# Tuning a nanobody against primosomal replication protein N

The target is primosomal replication protein N from Rhodocyclales: MPQGAENTVRIGGILVAREALRWTPARVPVLDLRIEHGSRQVEAEVEREVSCELAIRAVGAVAQQIEVVPLGTSILIEGFLGAKSAKNRNPVLHVRTFELLEGN

The starting binder is a nanobody: EVQLVESGGGLVKPGGSLRLSCAASGFTGEIYFMAWFRQAPGKEREFVSAIKRDGSTSYADSVKGRFTISRDNAKNSLYLQMNSLRAEDTAVYYCAAFQFVSSSLFSAYWGQGTLVTVSS

The predicted pose of the binder on its target:
Amino acid sequence: MPQGAENTVRIGGILVAREALRWTPARVPVLDLRIEHGSRQVEAEVEREVSCELAIRAVGAVAQQIEVVPLGTSILIEGFLGAKSAKNRNPVLHVRTFELLEGN
Amino acid sequence: EVQLVESGGGLVKPGGSLRLSCAASGFTGEIYFMAWFRQAPGKEREFVSAIKRDGSTSYADSVKGRFTISRDNAKNSLYLQMNSLRAEDTAVYYCAAFQFVSSSLFSAYWGQGTLVTVSS
């Protein structure tokens, strides 16, 4: 059983940006992306529309898998939050898995 | 039948302006996101700007301050005012509409595109 603190996020959105694929010194691929999220949520028994931009990071094999997804694709991401870097403490969503929804 | 039809593209000199329009029809529900994307020859399609139903907007860094997105919900029309155009803005511009298929997922619909050429 997992025993650490829980840190799992599932969120959907539109893939709107992708930086160039880069490689760590250990030759691990890394890809930074951004999604535009929108949804309808119930909060304090009131329905509201919410939206945000979210920074996404893919590392390893999943980086190469998501690299080929066209911008504008509806995407659902599951992953965990971490800081962008030691110096930049803003959260980024690290991708464990993703699913695509193609348009009609 | 869902349709998105872009218009307003053309040839313009650097520093000039164009206004793109997109008429949306055939939707059976609310369109939550509308957006402009563009694709230059030999390049990947890229995001330009989006507007949500509540009027909030986002822009690619390369167009901030020069492009303005707007939307007429009554007409289901989307607009892009492009000022201070540069050669690198040359591309086919696509209108996109995103409609909820669930509480947080979207189906995307795309237009055929309108060509913008920025050239001396």

All structures and binding outcomes here are computer predictions, not measurements. Numbering runs sequentially along each chain, without an antibody scheme, and residues belong to the binder unless marked as the target's.

The site lies mostly on β-strands. Binder Phe33, Phe98 and Phe106 gather around target Ile14, while Tyr32, Phe100 and Phe106 cover target Gly38, whose lack of a side chain lets rings approach the backbone. Glu30, Lys52 and Arg53 form salt bridges with target Arg40, Glu36 and Glu49, respectively. Each design mutates the best one so far, called the parent.

## Design 1

Serine 56 to histidine, phenylalanine 106 to serine and alanine 108 to leucine make predicted affinity fall sharply. No reliable pose emerges, but serine probably cannot replace a ring covering target Ile14 and Gly38.

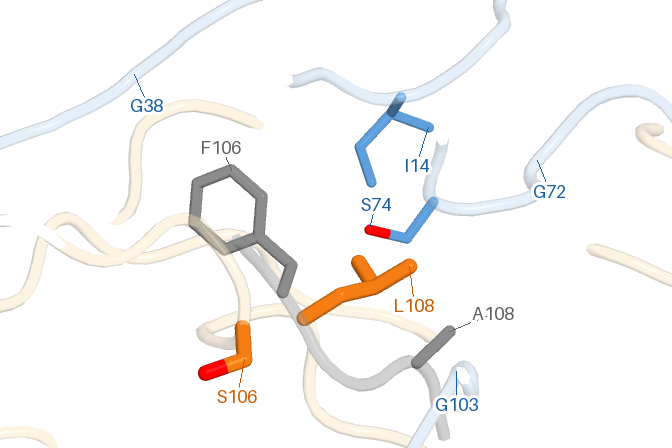
Phenylalanine 106 to serine and alanine 108 to leucine (old side chains gray, new orange), with target Ile14, Gly38 and Ser74 (blue). Throughout, dashed lines are the polar contacts of just the one model drawn; the discussion ignores those that don't recur across predictions.

## Design 2

With phenylalanine 98 to arginine, phenylalanine 100 to tyrosine and alanine 108 to leucine, predicted affinity falls steeply. The binder's placement is uncertain, though a charge beside hydrophobic target Ile14 is a plausible cost.

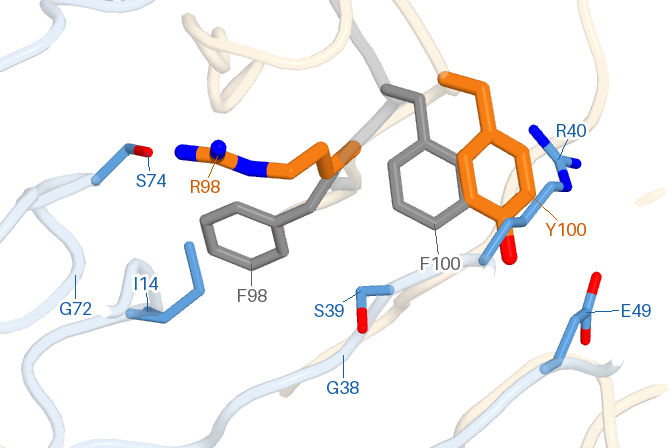
Phenylalanine 100 to tyrosine and phenylalanine 98 to arginine, overlaid on the parent's pose near target Ile14 and Arg40.

## Design 3

Arginine 53 to lysine, serine 103 to proline and alanine 108 to phenylalanine bring a large fall in predicted affinity. There is no dependable structure to explain it. The parent's Ala108 bonds backbone to backbone with target Asn104, an approach that extra bulk might obstruct.

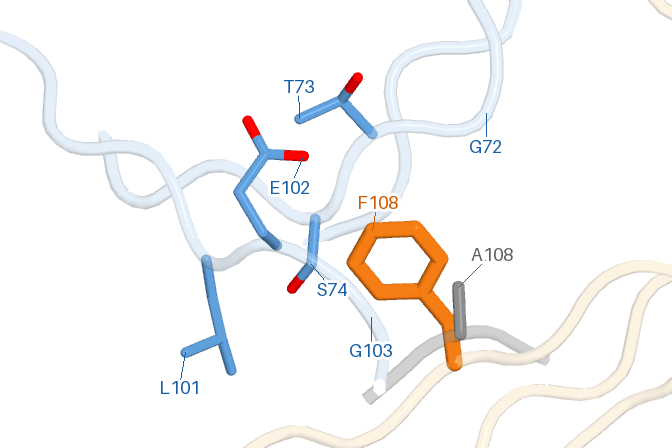
Alanine 108 to phenylalanine, overlaid on the parent's pose near target Gly72 and Gly103.

## Design 4

After phenylalanine 33 to tryptophan, serine 103 to threonine and tyrosine 109 to phenylalanine, predicted affinity falls. Trp33 extends its packing to target His37 and Gly38, and Thr103 grazes the surface. Phe109 rests on target Asn104 but loses tyrosine's hydrogen bond there. Broader contact does not guarantee improvement.

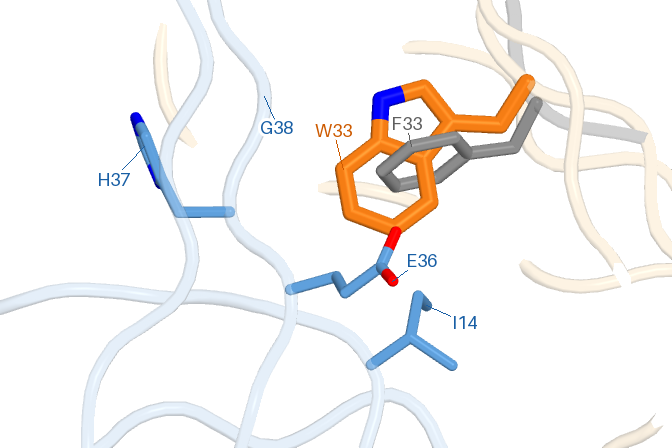
Phenylalanine 33 to tryptophan beside target Ile14, His37 and Gly38.

## Design 5

This design combines phenylalanine 33 to leucine, phenylalanine 100 to leucine and serine 103 to threonine, and predicted affinity falls. The pose is unresolved. Branched leucines may cover target Ile14 and the strand around Gly38 less well than flat rings.

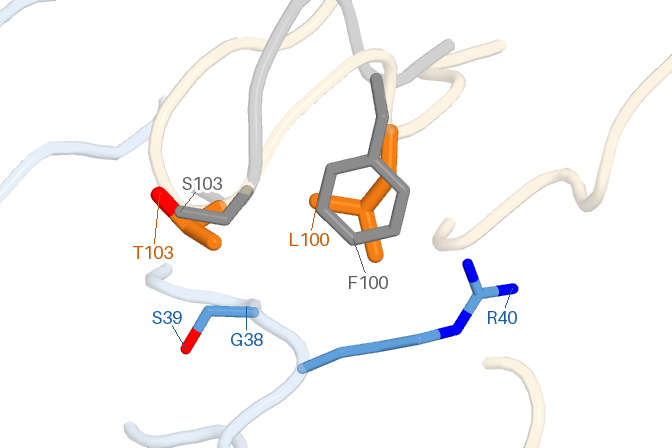
Phenylalanine 100 to leucine and serine 103 to threonine near target Gly38, Ser39 and Arg40.

## Design 6

Tyrosine 32 to phenylalanine, lysine 52 to arginine and leucine 105 to arginine leave predicted affinity about level. Arg52 preserves the salt bridge to target Glu36. Hydrogen bonds to target Val50 and Ser74 disappear, while Ser58 gains one to target Glu53, perhaps compensating. The starting design remains the parent.

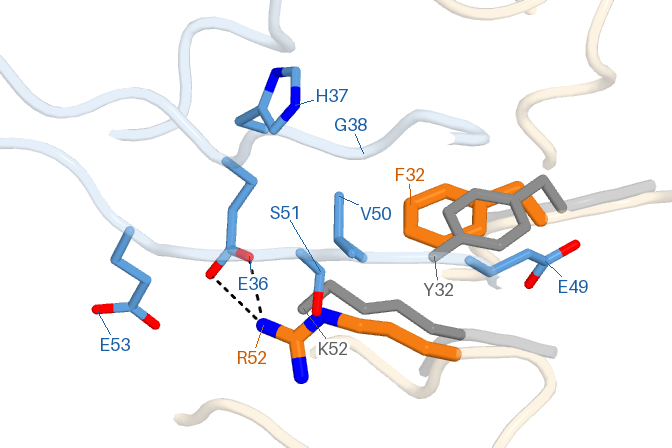
Tyrosine 32 to phenylalanine and lysine 52 to arginine near target Glu36, Glu49 and Val50.

## Design 7

With phenylalanine 33 to leucine, serine 58 to phenylalanine and serine 107 to arginine, predicted affinity falls. Leu33 no longer reaches target Ile14, and Phe58 cannot make serine's hydrogen bond to target Glu36. New contacts, including Arg107 against target Asn104, apparently do not repay those losses.

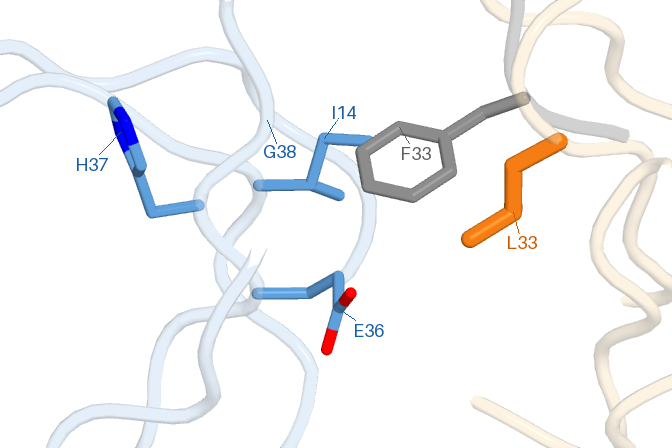
Phenylalanine 33 to leucine beside target Ile14 and Glu36.

## Design 8

Next come phenylalanine 33 to tyrosine, serine 56 to threonine and serine 103 to alanine, and predicted affinity falls heavily. The added hydroxyl may fit poorly near target Ile14, but without a trustworthy pose that is conjecture.

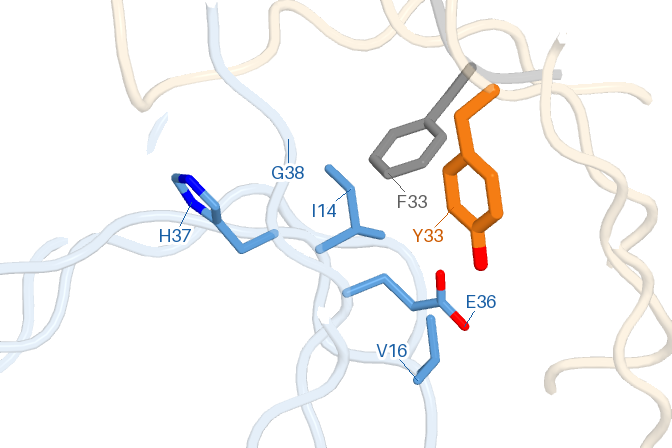
Phenylalanine 33 to tyrosine near target Ile14, Val16 and Glu36.

## Design 9

Serine 56 to glutamine, serine 58 to lysine and phenylalanine 98 to leucine produce a steep fall in predicted affinity. The new contacts are uncertain. Losing Ser58's hydroxyl at target Glu36 or the ring on target Ile14 could contribute.

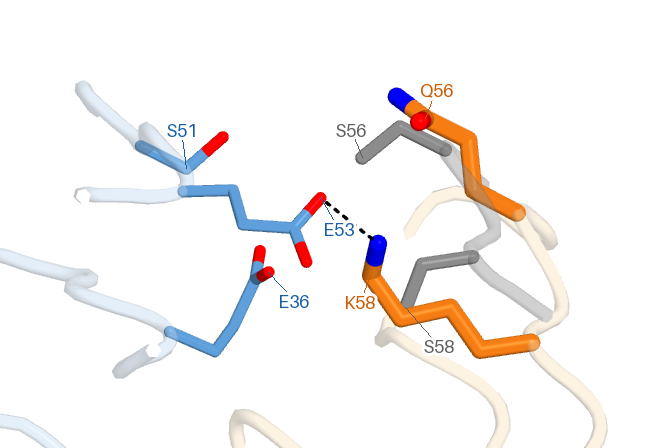
Serine 58 to lysine and serine 56 to glutamine near target Glu36, Ser51 and Glu53.

## Design 10

With tyrosine 32 to phenylalanine, serine 104 to glycine and serine 107 to tyrosine, predicted affinity rises. This becomes the parent, carrying all three mutations forward.

Phe32 gives up the hydrogen bond to target Val50 and adds packing on target Ser39. Gly104 brushes the surface, and Tyr107 lies against target Gly103, which serine only skims. Meanwhile, Phe100 withdraws from target Gly38 and Arg40. Since Phe32 also appears in the neutral design 6, glycine's flexibility or the new ring at 107 may matter more, though neither is tested alone.

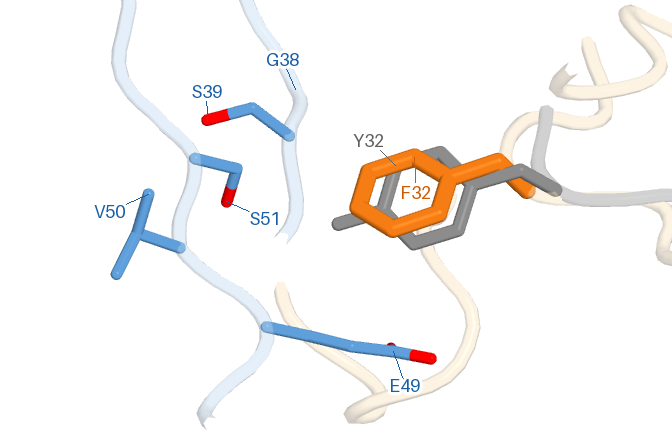
Tyrosine 32 to phenylalanine beside target Gly38, Ser39 and Glu49.

## Design 11

Phenylalanine 32 to isoleucine, phenylalanine 98 to tryptophan and phenylalanine 106 to glutamate make predicted affinity fall far below the new parent's. No convincing pose results. Burying glutamate's charge against target Ile14 would be costly, but the mutations' effects cannot be separated.

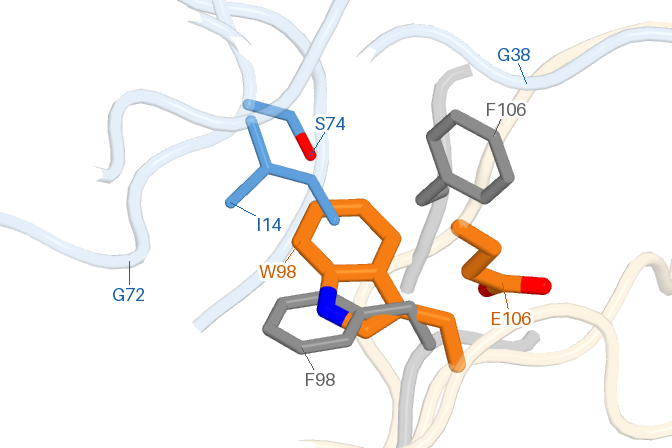
Phenylalanine 106 to glutamate and phenylalanine 98 to tryptophan near target Ile14, Gly38 and Gly72.

## Design 12

After glutamate 30 to tyrosine, phenylalanine 33 to glutamine and leucine 105 to tyrosine, predicted affinity falls sharply. Tyr30 and Gln33 hydrogen-bond to target Glu49 and Glu36, respectively, and Tyr105 reaches target Leu76. These gains seem a poor trade for the salt bridge to target Arg40 and Phe33's broad packing.

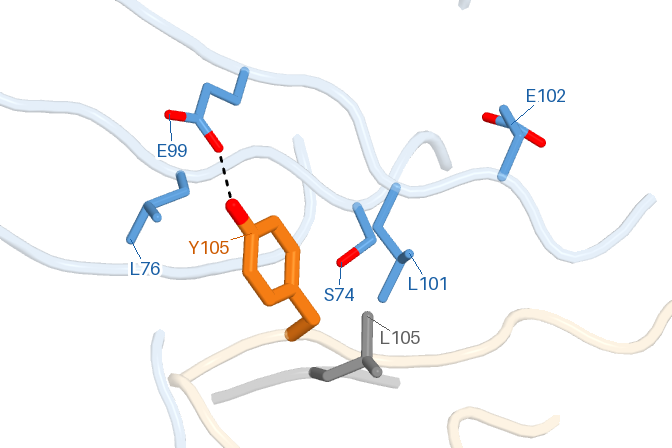
Leucine 105 to tyrosine beside target Leu76 and Leu101.

## Design 13

Combining phenylalanine 32 to tryptophan, phenylalanine 33 to leucine and phenylalanine 100 to leucine makes predicted affinity fall. Trp32 loses target Ser39, while Leu100 keeps it. The likelier cause is Leu33, which abandons target Ile14, His37 and Gly38 and scarcely reaches target Glu36.

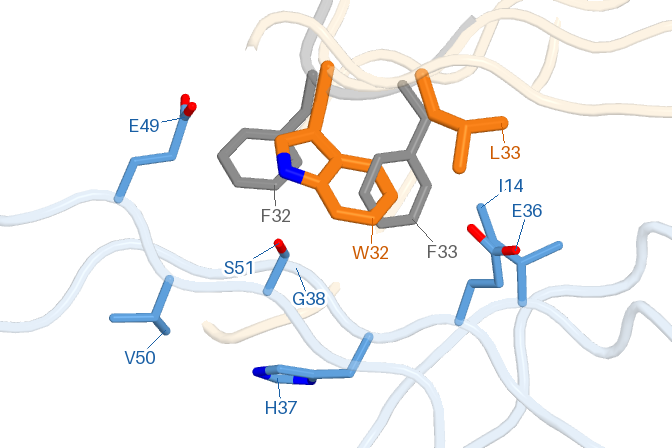
Phenylalanine 32 to tryptophan and phenylalanine 33 to leucine near target Ile14, Gly38 and Glu49.

## Design 14

The mutations are phenylalanine 32 to isoleucine, alanine 108 to histidine and tyrosine 109 to threonine. Predicted affinity falls a long way, and the binder cannot be placed reliably. Every enlargement of Ala108 shares this result, suggesting limited room, although other mutations always accompany it.

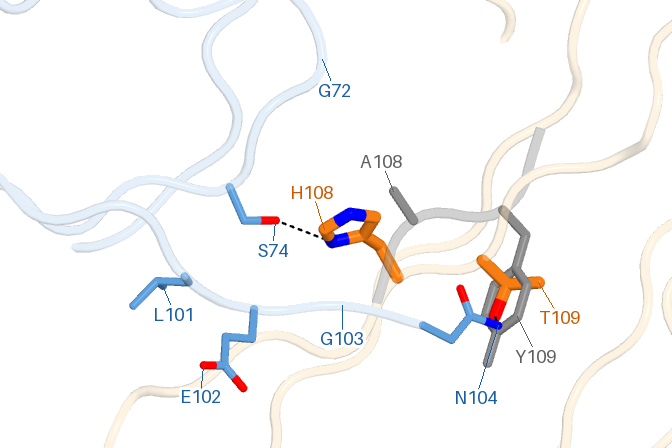
Alanine 108 to histidine and tyrosine 109 to threonine near target Gly72 and Asn104.

## Design 15

With glycine 29 to leucine, phenylalanine 98 to tryptophan and phenylalanine 106 to tyrosine, predicted affinity rises sharply. All three pass into the new parent.

Both rings still cover target Ile14, and each adds a hydrogen bond to the target's backbone: Trp98 at Gly72, Tyr106 at Gly38. Aromatics with a polar group plausibly suit this mix of hydrophobic surface and accessible backbone. Tyr106's own backbone also regains the bond to target Ser74, and Asp54 engages target Glu49 and Ser51. Leu29 makes no lasting contact, so its role is unexplained. Trp98 also appears in design 11, suggesting its companions drive that fall.

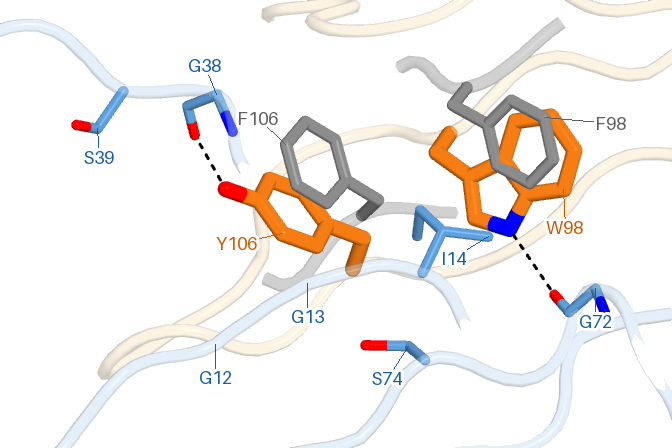
Phenylalanine 106 to tyrosine and phenylalanine 98 to tryptophan near target Ile14, Gly38 and Gly72.

## Design 16

Serine 58 to arginine, tyrosine 106 to histidine and tyrosine 107 to histidine bring a large fall in predicted affinity. The pose shifts. Arg58 forms salt bridges with target Glu36 and Glu53 but approaches the positive target Arg34. His106 keeps the bond to target Gly38 yet loses target Ile14, and His107 lets go of the target's tail. The lost packing may outweigh the new charge pairs.

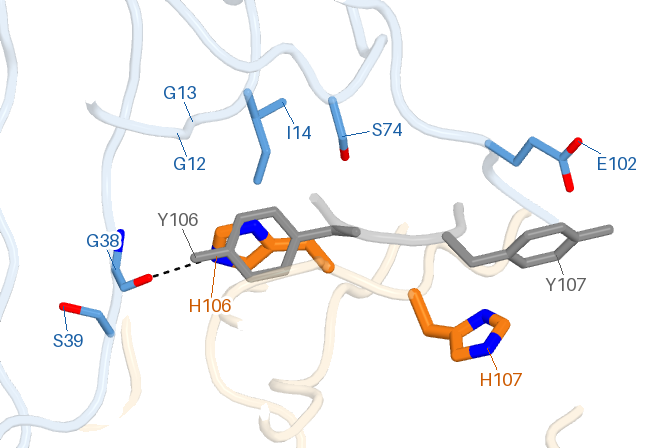
Tyrosines 106 and 107 to histidine near target Ile14, Gly38 and Ser74.

## Design 17

After glutamate 30 to glutamine, serine 58 to asparagine and leucine 105 to asparagine, predicted affinity falls steeply. Neutral Gln30 loses the salt bridge to target Arg40. Polar Asn105 gives up leucine's packing across target Ser74, Ile75, Leu76 and Leu101. Asn58's added hydrogen bond to target Glu53 apparently cannot compensate.

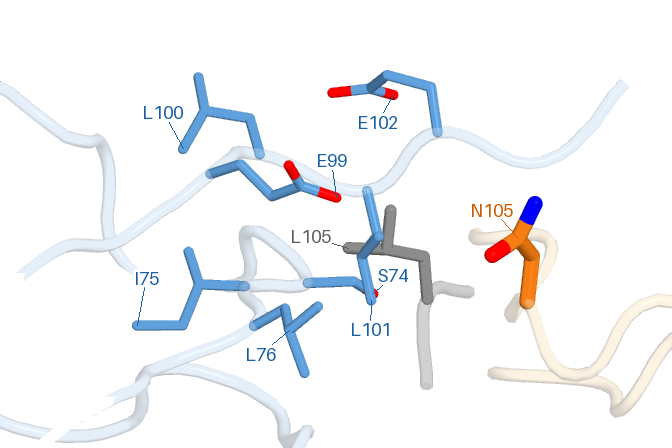
Leucine 105 to asparagine beside target Ile75, Leu76 and Leu101.

## What this target wants

Design 15 is the best overall, with predicted affinity far above the start: EVQLVESGGGLVKPGGSLRLSCAASGFTLEIFFMAWFRQAPGKEREFVSAIKRDGSTSYADSVKGRFTISRDNAKNSLYLQMNSLRAEDTAVYYCAAWQFVSSGLYYAYWGQGTLVTVSS

It carries Leu29, Phe32, Trp98, Gly104, Tyr106 and Tyr107, and its interface is modelled with confidence.

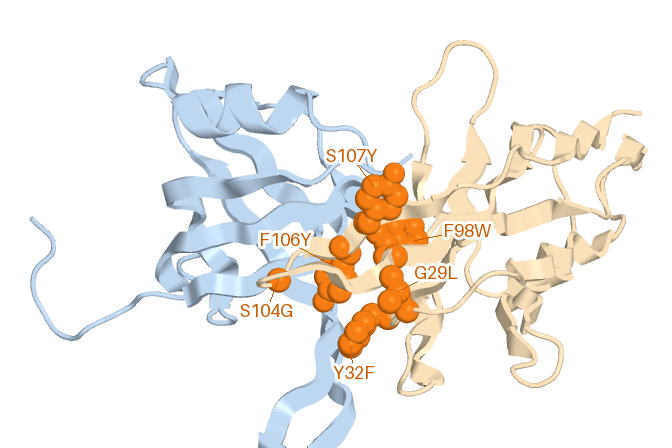
The final complex, with the target pale blue, the binder pale orange and side chains that differ from the start as orange spheres.

Because mutations arrive in groups, preferences at single positions are inferences. The predictions favor an aromatic core around target Ile14: phenylalanine at 33, with tryptophan at 98 and tyrosine at 106 also bonding to the target's backbone. Around it, they favor a ring at 32, leucine at 105 on the hydrophobic patch by target Leu76, and tyrosine at 107 and a small alanine at 108 along the target's tail.

At the polar rim, they favor keeping Glu30 opposite target Arg40, positive residues at 52 and 53 opposite target Glu36 and Glu49, and serine at 58. Framework residues Phe37, Glu44, Arg45, Phe47 and Trp110 also contact the target but are never varied.

The predictions argue against replacing Phe33, putting charged or smaller side chains at 98 or 106, enlarging Ala108, or trading core packing for extra polar contacts.